# Substitutions in a Minibinder Against a Peptidase A2 Domain Protein

A tyrosine, flanked along its strand by an alanine and a leucine, stands out on the target, a peptidase A2 domain-containing protein from a Rhodothermaceae bacterium.

Target sequence: MPSFESTIQNNQPLLTVQVSIPNSNLPNSSAGFVALLDTGAQLTSLSPKVPQTLGLMQIGTGTIVPASGQHINVPKFHVRIDIPIATNVQLKGGGQYQSAYLQGKDMDVFQLPFQPPNYDVLLGMDFISLFHITLFRGRFILSN

Starting design, a 64-residue minibinder: DEMKLYRVRGKVKPEIFGLPADLDIDIEIILSEEEAEKGELWAMFPDKNGKQKLVKVKFEAEEI

Predicted starting complex, target first:
């Protein structure tokens, strides 16, 4: 089964995801960001760094409710988020090469009102539900 | 909305380590019907410096 697999560091499953402008064919309309896999979040969010880095156009606002209970209005963006799924490809003339293809979806996301210290994307269940997830002995696996 | 299992086949010629490479893609992957009909996906391959480069892969899909 093609998959992404990595270690869990300090009880945080972190991975690099590709964030891009949807329907773009230009590589400079996308970039890699560190993401936290968070099954306790229903919705995916971006740190302020992501829209700034990519020059994303705000499409509206959303409301988040932090632990204080006060509603906070935050920017909303439309993006594509992908993870690299590992695969083996065969070279013509012999040999194999390990590569990755991008899998994910176009989605609306909110901007966080703060910069998390060690990630720029909070991946919620709205993204994670695309994959089978396994947590096993200090590793995690996302598979398609 | 509808996700199904497809066998995906394609050929691609990315630059790997600065040299053109002939690669055959033959994988099983879950796709939406729209994605399977589009017949394109993005893949990452290293360039001559080892930096990952995005390459568009065209494919044919068969539902399984």

Every structure and every effect on binding described here is computed rather than measured. Each mutant is made from, and compared with, the best design so far, called the template. Substitutions are always in the binder.

## Asp24Glu + Trp42Tyr + Met44Leu

What does Asp24Glu + Trp42Tyr + Met44Leu, in the binder's second and third strands, do to the starting design?

It gives a predicted loss. Neither design can be placed reliably on the target, so contacts offer no explanation. The starting design remains the template.

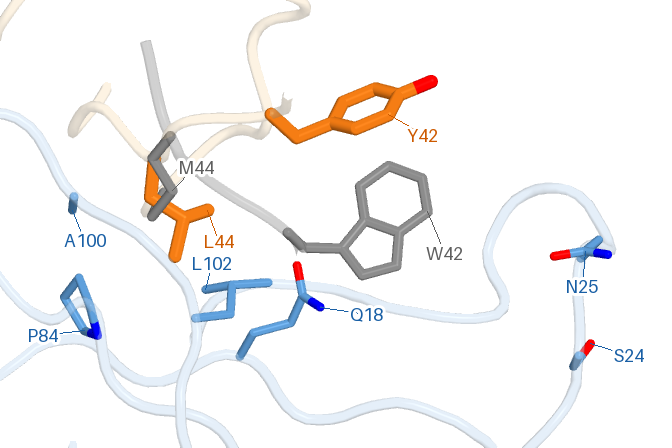
Met44Leu and Trp42Tyr near target Asn25, Ala100 and Leu102, with old side chains gray, new ones orange and target residues blue. The close-ups each come from a single predicted structure, whose polar contacts are dashed; only those that persist from model to model count as bonds in the text.

## Ile16Leu + Leu23His + Phe45Leu + Lys56Tyr

How does Ile16Leu + Leu23His + Phe45Leu + Lys56Tyr, spread over a loop and three strands, fare?

This mutant is inferior by the score and is set aside. Its position on the target is also uncertain, and no one substitution can be blamed.

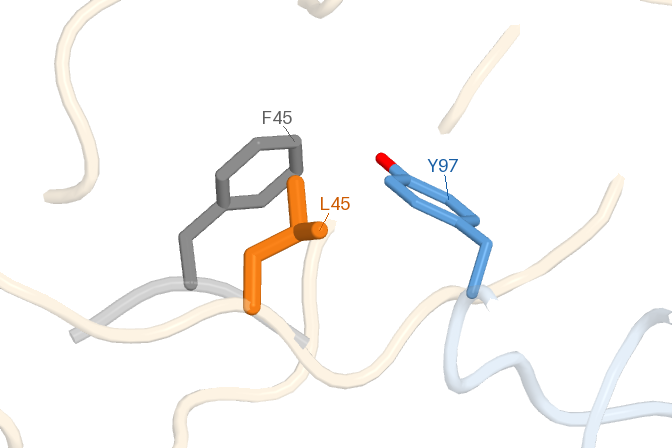
Phe45Leu beside target Tyr97, with the old binder laid onto the new pose.

## Ala43Phe

What happens when Ala43Phe adds an aromatic ring to the third strand?

Predicted binding is far stronger, and the mutant becomes the template. The binder now has a defined position, with Phe43 resting against target Thr87, Ala100 and Tyr101. The ring probably covers a largely nonpolar patch that alanine's methyl group cannot fill.

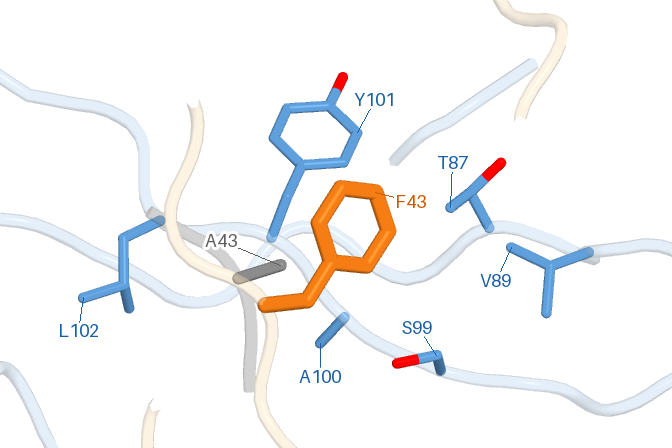
Ala43Phe among target Thr87, Val89, Ala100 and Tyr101.

## Asp22Ser + Leu41Tyr + Trp42Tyr

What follows from Asp22Ser + Leu41Tyr + Trp42Tyr, in a loop and the third strand?

There is a large predicted loss, so the template stays. Binder Asp22 forms a salt bridge with target Lys92, Leu41 grazes target Tyr101 and Leu102, and Trp42 lies against target Leu26, Pro27 and Leu102. The mutant no longer docks convincingly. Lost charge or altered bulk could be responsible, but the effects cannot be separated.

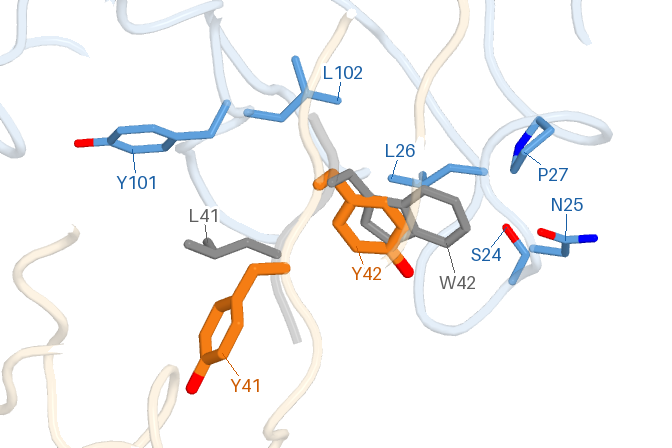
Trp42Tyr and Leu41Tyr, laid onto the template's pose, near target Leu26, Pro27, Tyr101 and Leu102.

## Leu23Tyr + Ile29Tyr + Trp42Met

Does Leu23Tyr + Ile29Tyr + Trp42Met, in the second and third strands, help or hurt?

It makes a much poorer predicted binder and is dropped. In the template, Leu23 meets target Val89 and Leu91, Ile29 meets target Tyr101 and Gln103, and Trp42 covers target Leu26, Pro27 and Leu102. Reshaping all three contacts may spoil the fit, though the mutant has no dependable placement to inspect.

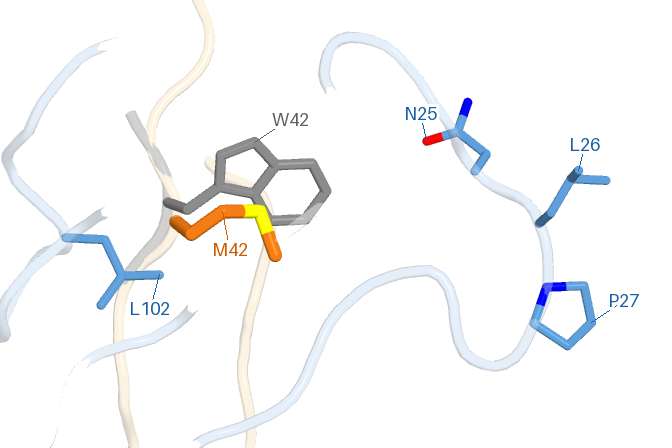
Trp42Met near target Asn25, Leu26, Pro27 and Leu102.

## Ile16Met

What is the effect of Ile16Met, which exchanges one nonpolar loop residue for another?

It is expected to reduce affinity sharply, so Ile16 stays. Isoleucine sits against target Tyr97, whereas methionine finds no lasting contact. Binder Leu23 and Pro46 now reach that tyrosine without making up the loss. The branched, less flexible isoleucine may hold the loop in place better.

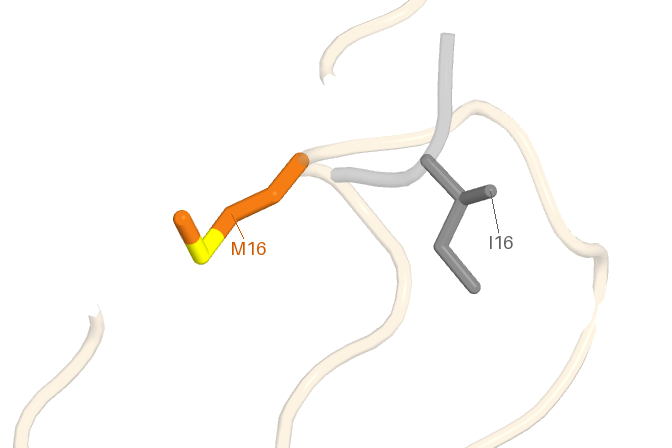
Ile16Met, with the old binder laid onto the new pose and no target residue close enough to draw.

## Ile29Lys

How does the second strand respond to the positive charge of Ile29Lys?

Predicted binding is far weaker, and the template is unchanged. Lys29 still meets target Tyr101 but replaces packing against target Gln103 with a hydrogen bond. Binder Ile30 loses target Asn144, and binder Trp42 loses target Leu26 and Pro27. The hydrogen bond probably cannot repay the cost of partly burying a charge and disturbing other contacts.

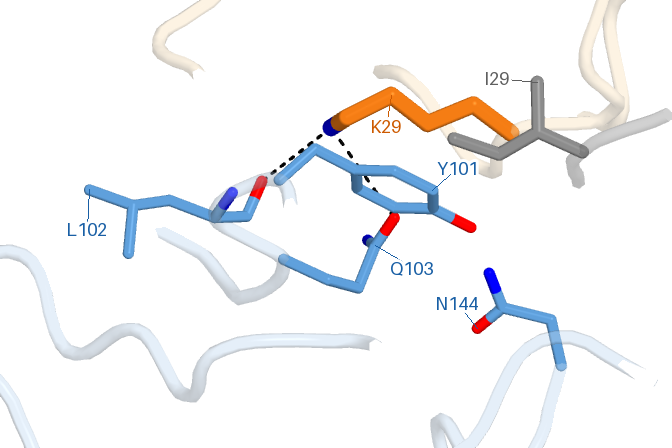
Ile29Lys beside target Tyr101, Gln103 and Asn144.

## Asp22Tyr + Asp24His + Phe43Met

Where does Asp22Tyr + Asp24His + Phe43Met, replacing two acids and a third-strand ring, leave the design?

The mutant is inferior by the score and is not kept. Binder positions 22 and 24 retain backbone hydrogen bonds to target Lys92 and Gln90, but the salt bridge to that lysine disappears. Met43 touches target Ala100 and Tyr101 while missing Thr87. Either lost contact could contribute.

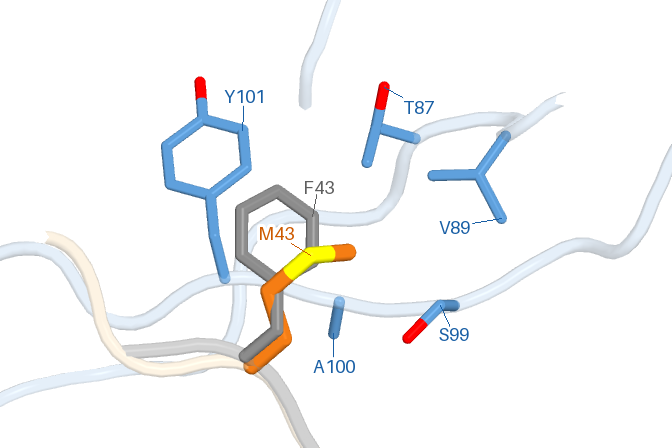
Phe43Met among target Thr87, Val89, Ala100 and Tyr101.

## Met44Gln

What comes of Met44Gln, which gives the third strand a polar side chain of similar length?

A large predicted loss follows, and the template stands. Binder Met44 leans on target Leu102 while its backbone hydrogen-bonds to target Ser99 and Ala100. With glutamine, the whole docking arrangement becomes uncertain, suggesting that this spot prefers a nonpolar side chain to an amide.

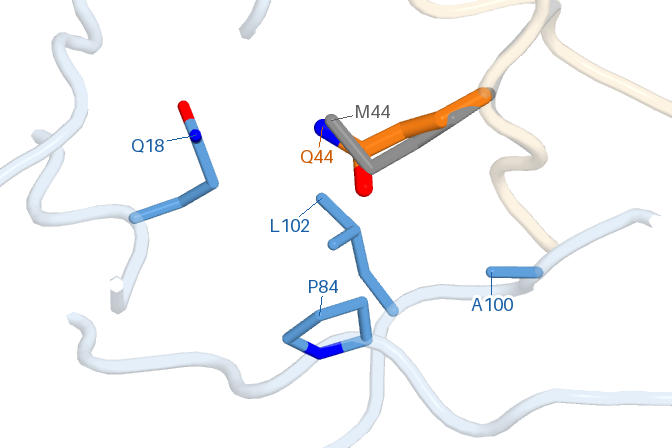
Met44Gln, laid onto the template's pose, near target Pro84, Ala100 and Leu102.

## Trp42Tyr + Phe45Leu + Leu54Met

How does Trp42Tyr + Phe45Leu + Leu54Met, in the third and fourth strands, compare?

It is far inferior by the score and is discarded. The template's Trp42 and Leu54 share target Leu26 and Leu102, and its Phe45 lies against target Tyr97. The mutant cannot be positioned with confidence, leaving it unclear which substitution does the damage.

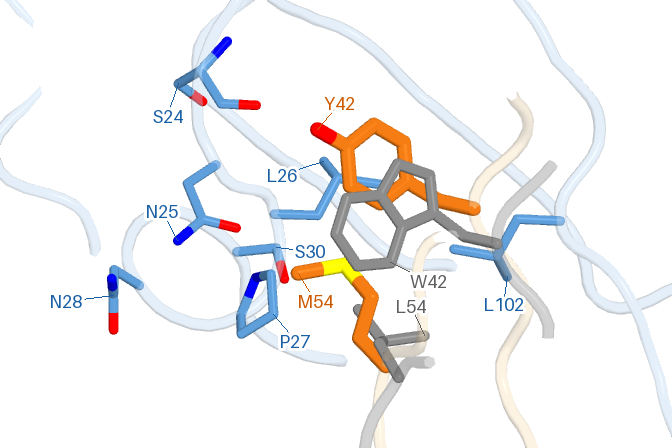
Trp42Tyr and Leu54Met, laid onto the template's pose, near target Leu26, Pro27 and Leu102.

## Asp22Glu + Leu41Val + Met44Leu

What does the conservative set Asp22Glu + Leu41Val + Met44Leu do in a loop and the third strand?

It brings a predicted gain and becomes the template. Glu22 preserves the salt bridge to target Lys92, and Val41, like leucine, only brushes target Tyr101 and Leu102. Leu44 keeps the backbone hydrogen bonds but loses packing against target Leu102. Elsewhere, binder Met3 reaches target Leu130, and binder Glu28 adds backbone hydrogen bonds to target Tyr101 and Asn144. The gain may reflect this wider adjustment, with no single substitution earning the credit.

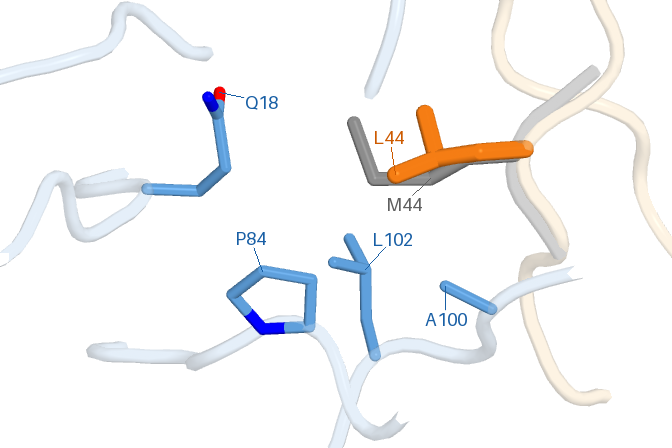
Met44Leu near target Pro84, Ala100 and Leu102.

## Val12Ala + Leu19Lys + Asp24Glu + Glu34Lys

What results from Val12Ala + Leu19Lys + Asp24Glu + Glu34Lys, scattered across two strands, a loop and the helix?

The mutant is a better predicted binder, and all four substitutions carry forward. Of these positions, only 24 steadily touches the target, through an unchanged backbone hydrogen bond with target Gln90. Binder Phe43 gains target Val89 as binder Ile25 loses it, and binder Phe45 gains target Ser99. These indirect shifts do not clearly explain the result.

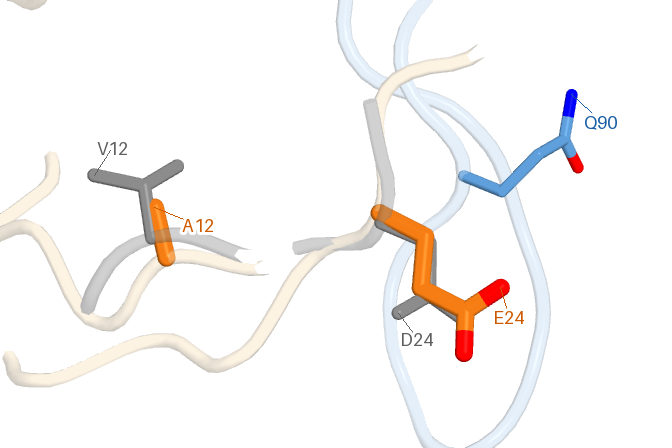
Asp24Glu and Val12Ala, shown with target Gln90.

## Glu22Asp + Ile30Tyr + Glu35Ala

Which way does Glu22Asp + Ile30Tyr + Glu35Ala, in a loop, the second strand and the helix, move the prediction?

It is expected to reduce affinity, so the template holds. Asp22 keeps the contacts with target Lys92, but Tyr30 loses packing against target Gln103 and Leu130, and Ala35 cannot form the salt bridge to target Arg80. Binder Met3 also leaves target Lys105 and Leu130, and binder Leu23 leaves target Leu91. Lost packing and lost charge pairing are both plausible causes.

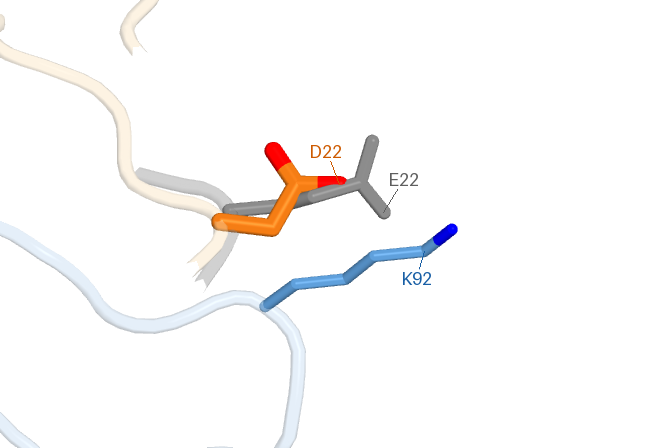
Glu22Asp beside target Lys92.

## Leu5Arg + Ala21Val + Ser32Thr

How does Leu5Arg + Ala21Val + Ser32Thr, in the first strand and two loops, perform?

It is superior by the score and becomes the template. None of the old residues holds a target contact. Arg5 now skims target Asn144 and Val21 skims target Leu91, while Thr32 stays clear. However, binder Glu35 approaches the like-charged target Asp106, and binder Ile29 and Leu54 lose target Gln103 and Pro27, respectively. The contacts leave the gain unexplained.

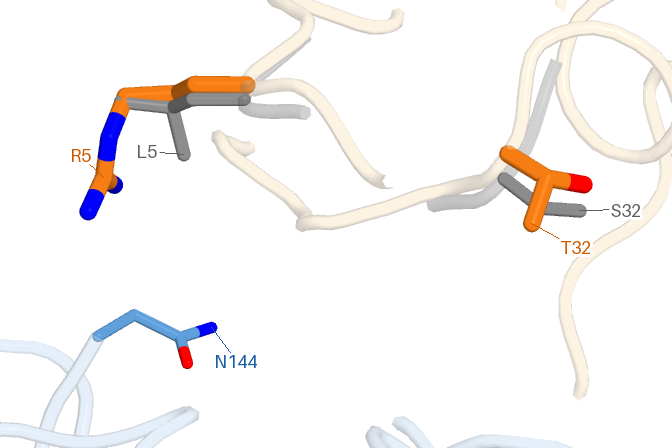
Leu5Arg and Ser32Thr, shown with target Asn144.

## Ile30Leu + Lys34Glu + Trp42Tyr

What happens with Ile30Leu + Lys34Glu + Trp42Tyr, in two strands and the helix?

Predicted binding is essentially unchanged, and the template is retained. Tyr42 keeps tryptophan's contacts and adds hydrogen bonds to target Asn25 and the backbone of target Leu26. Leu30 loses packing against target Gln103, binder Val41 loses it against target Tyr101, and position 34 stays off the interface. Tyrosine thus seems tolerable at 42 in this setting, although opposing effects may cancel.

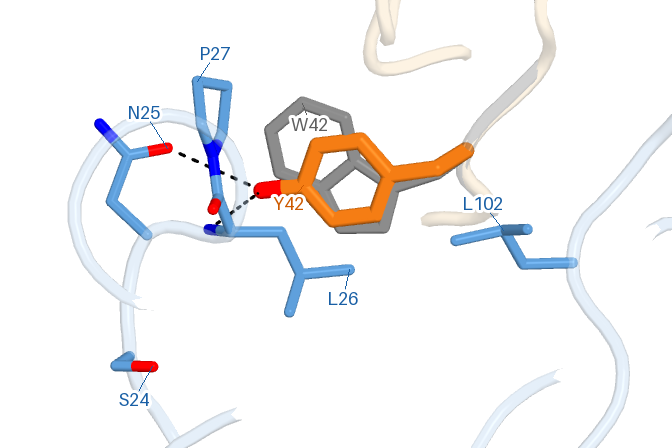
Trp42Tyr near target Asn25, Leu26, Pro27 and Leu102.

## Ile16Phe + Phe45Val + Pro46Phe

What if Ile16Phe + Phe45Val + Pro46Phe redistributes aromatic rings over a loop and the third strand?

The result is a much poorer predicted binder, which is not kept. All three original residues press against target Tyr97. Phe16 still does, but Val45 scarcely reaches it and Phe46 has no stable contact. Despite some new packing elsewhere, binder Leu23, Phe43 and Leu54 lose target Leu91, Ala100 and Leu26, respectively. Shape around the tyrosine probably matters more than total nonpolar bulk.

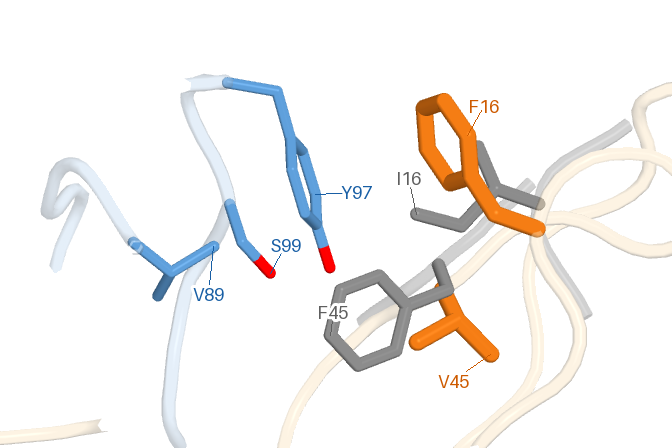
Phe45Val and Ile16Phe near target Val89, Tyr97 and Ser99.

## Phe17Pro

How does the loop substitution Phe17Pro turn out?

Predicted binding is weaker, so Phe17 stays. Its glancing contact with target Tyr97 vanishes. Binder Ile27 and Phe43 lose target Thr87 and binder Val41 loses target Tyr101, although binder Ile25 regains target Val89. Proline's constrained backbone may reshape the loop and shift the strands.

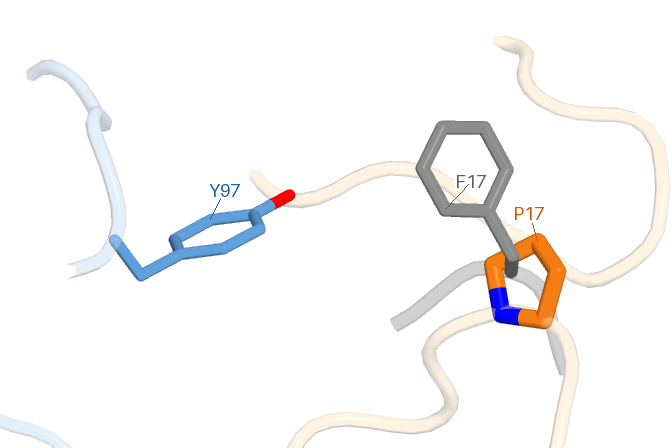
Phe17Pro beside target Tyr97.

## Leu23Phe

What does the extra bulk of Leu23Phe do in the second strand?

It produces a predicted loss, and Leu23 is retained. Both side chains meet target Val89 and Leu91. With phenylalanine, binder Ile27 loses target Thr87 and binder Ile30 loses packing against target Gln103, while binder Leu54 gains target Pro27. The ring finds no new partner and may nudge the strand out of place.

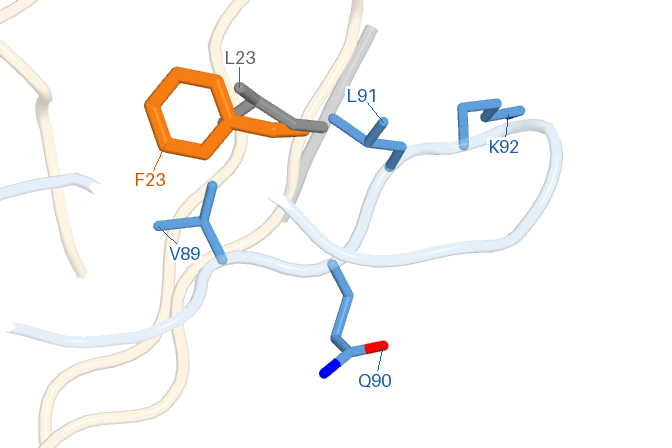
Leu23Phe beside target Val89, Gln90, Leu91 and Lys92.

## The resulting design

The best design overall is the template formed by Leu5Arg + Ala21Val + Ser32Thr: DEMKRYRVRGKAKPEIFGKPVELEIDIEIILTEKEAEKGEVWFLFPDKNGKQKLVKVKFEAEEI

It also carries Ala43Phe, Asp22Glu + Leu41Val + Met44Leu, and Val12Ala + Leu19Lys + Asp24Glu + Glu34Lys. It is a far better predicted binder than the starting design, and its interface is modelled with confidence.

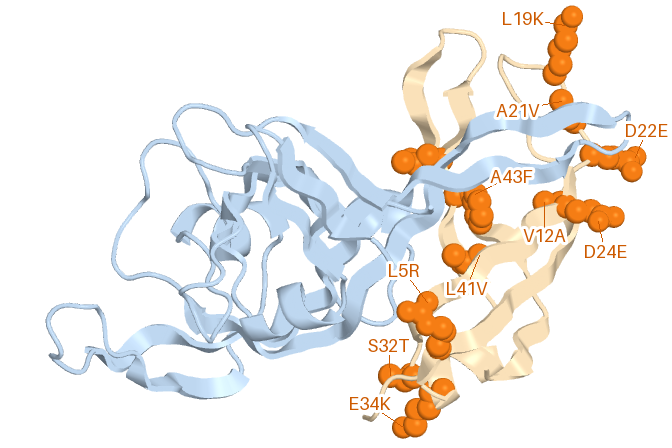
The final complex, with the target pale blue, the binder pale orange and side chains that differ from the start as orange spheres.

## What this target wants from a binder

The predictions favor binder strands that hydrogen-bond to the target's backbone at Gln90, Ala100 and Leu102, supported by nonpolar side chains. The clearest preference is for phenylalanine at binder position 43, against target Thr87, Val89, Ala100 and Tyr101. Binder Ile27 and Ile29 share that tyrosine, while binder Ile16, Phe45 and Pro46 gather around target Tyr97.

Elsewhere in the binder, they favor leucine at 23 and leucine or methionine at 44. An aromatic residue at 42, an aliphatic one at 30, and acids at 22 and 35, facing target Lys92 and Arg80, also appear suitable, though that evidence comes only from combined substitutions.

The predictions argue against lysine at 29, glutamine at 44, methionine at 16, proline at 17 and added bulk at 23.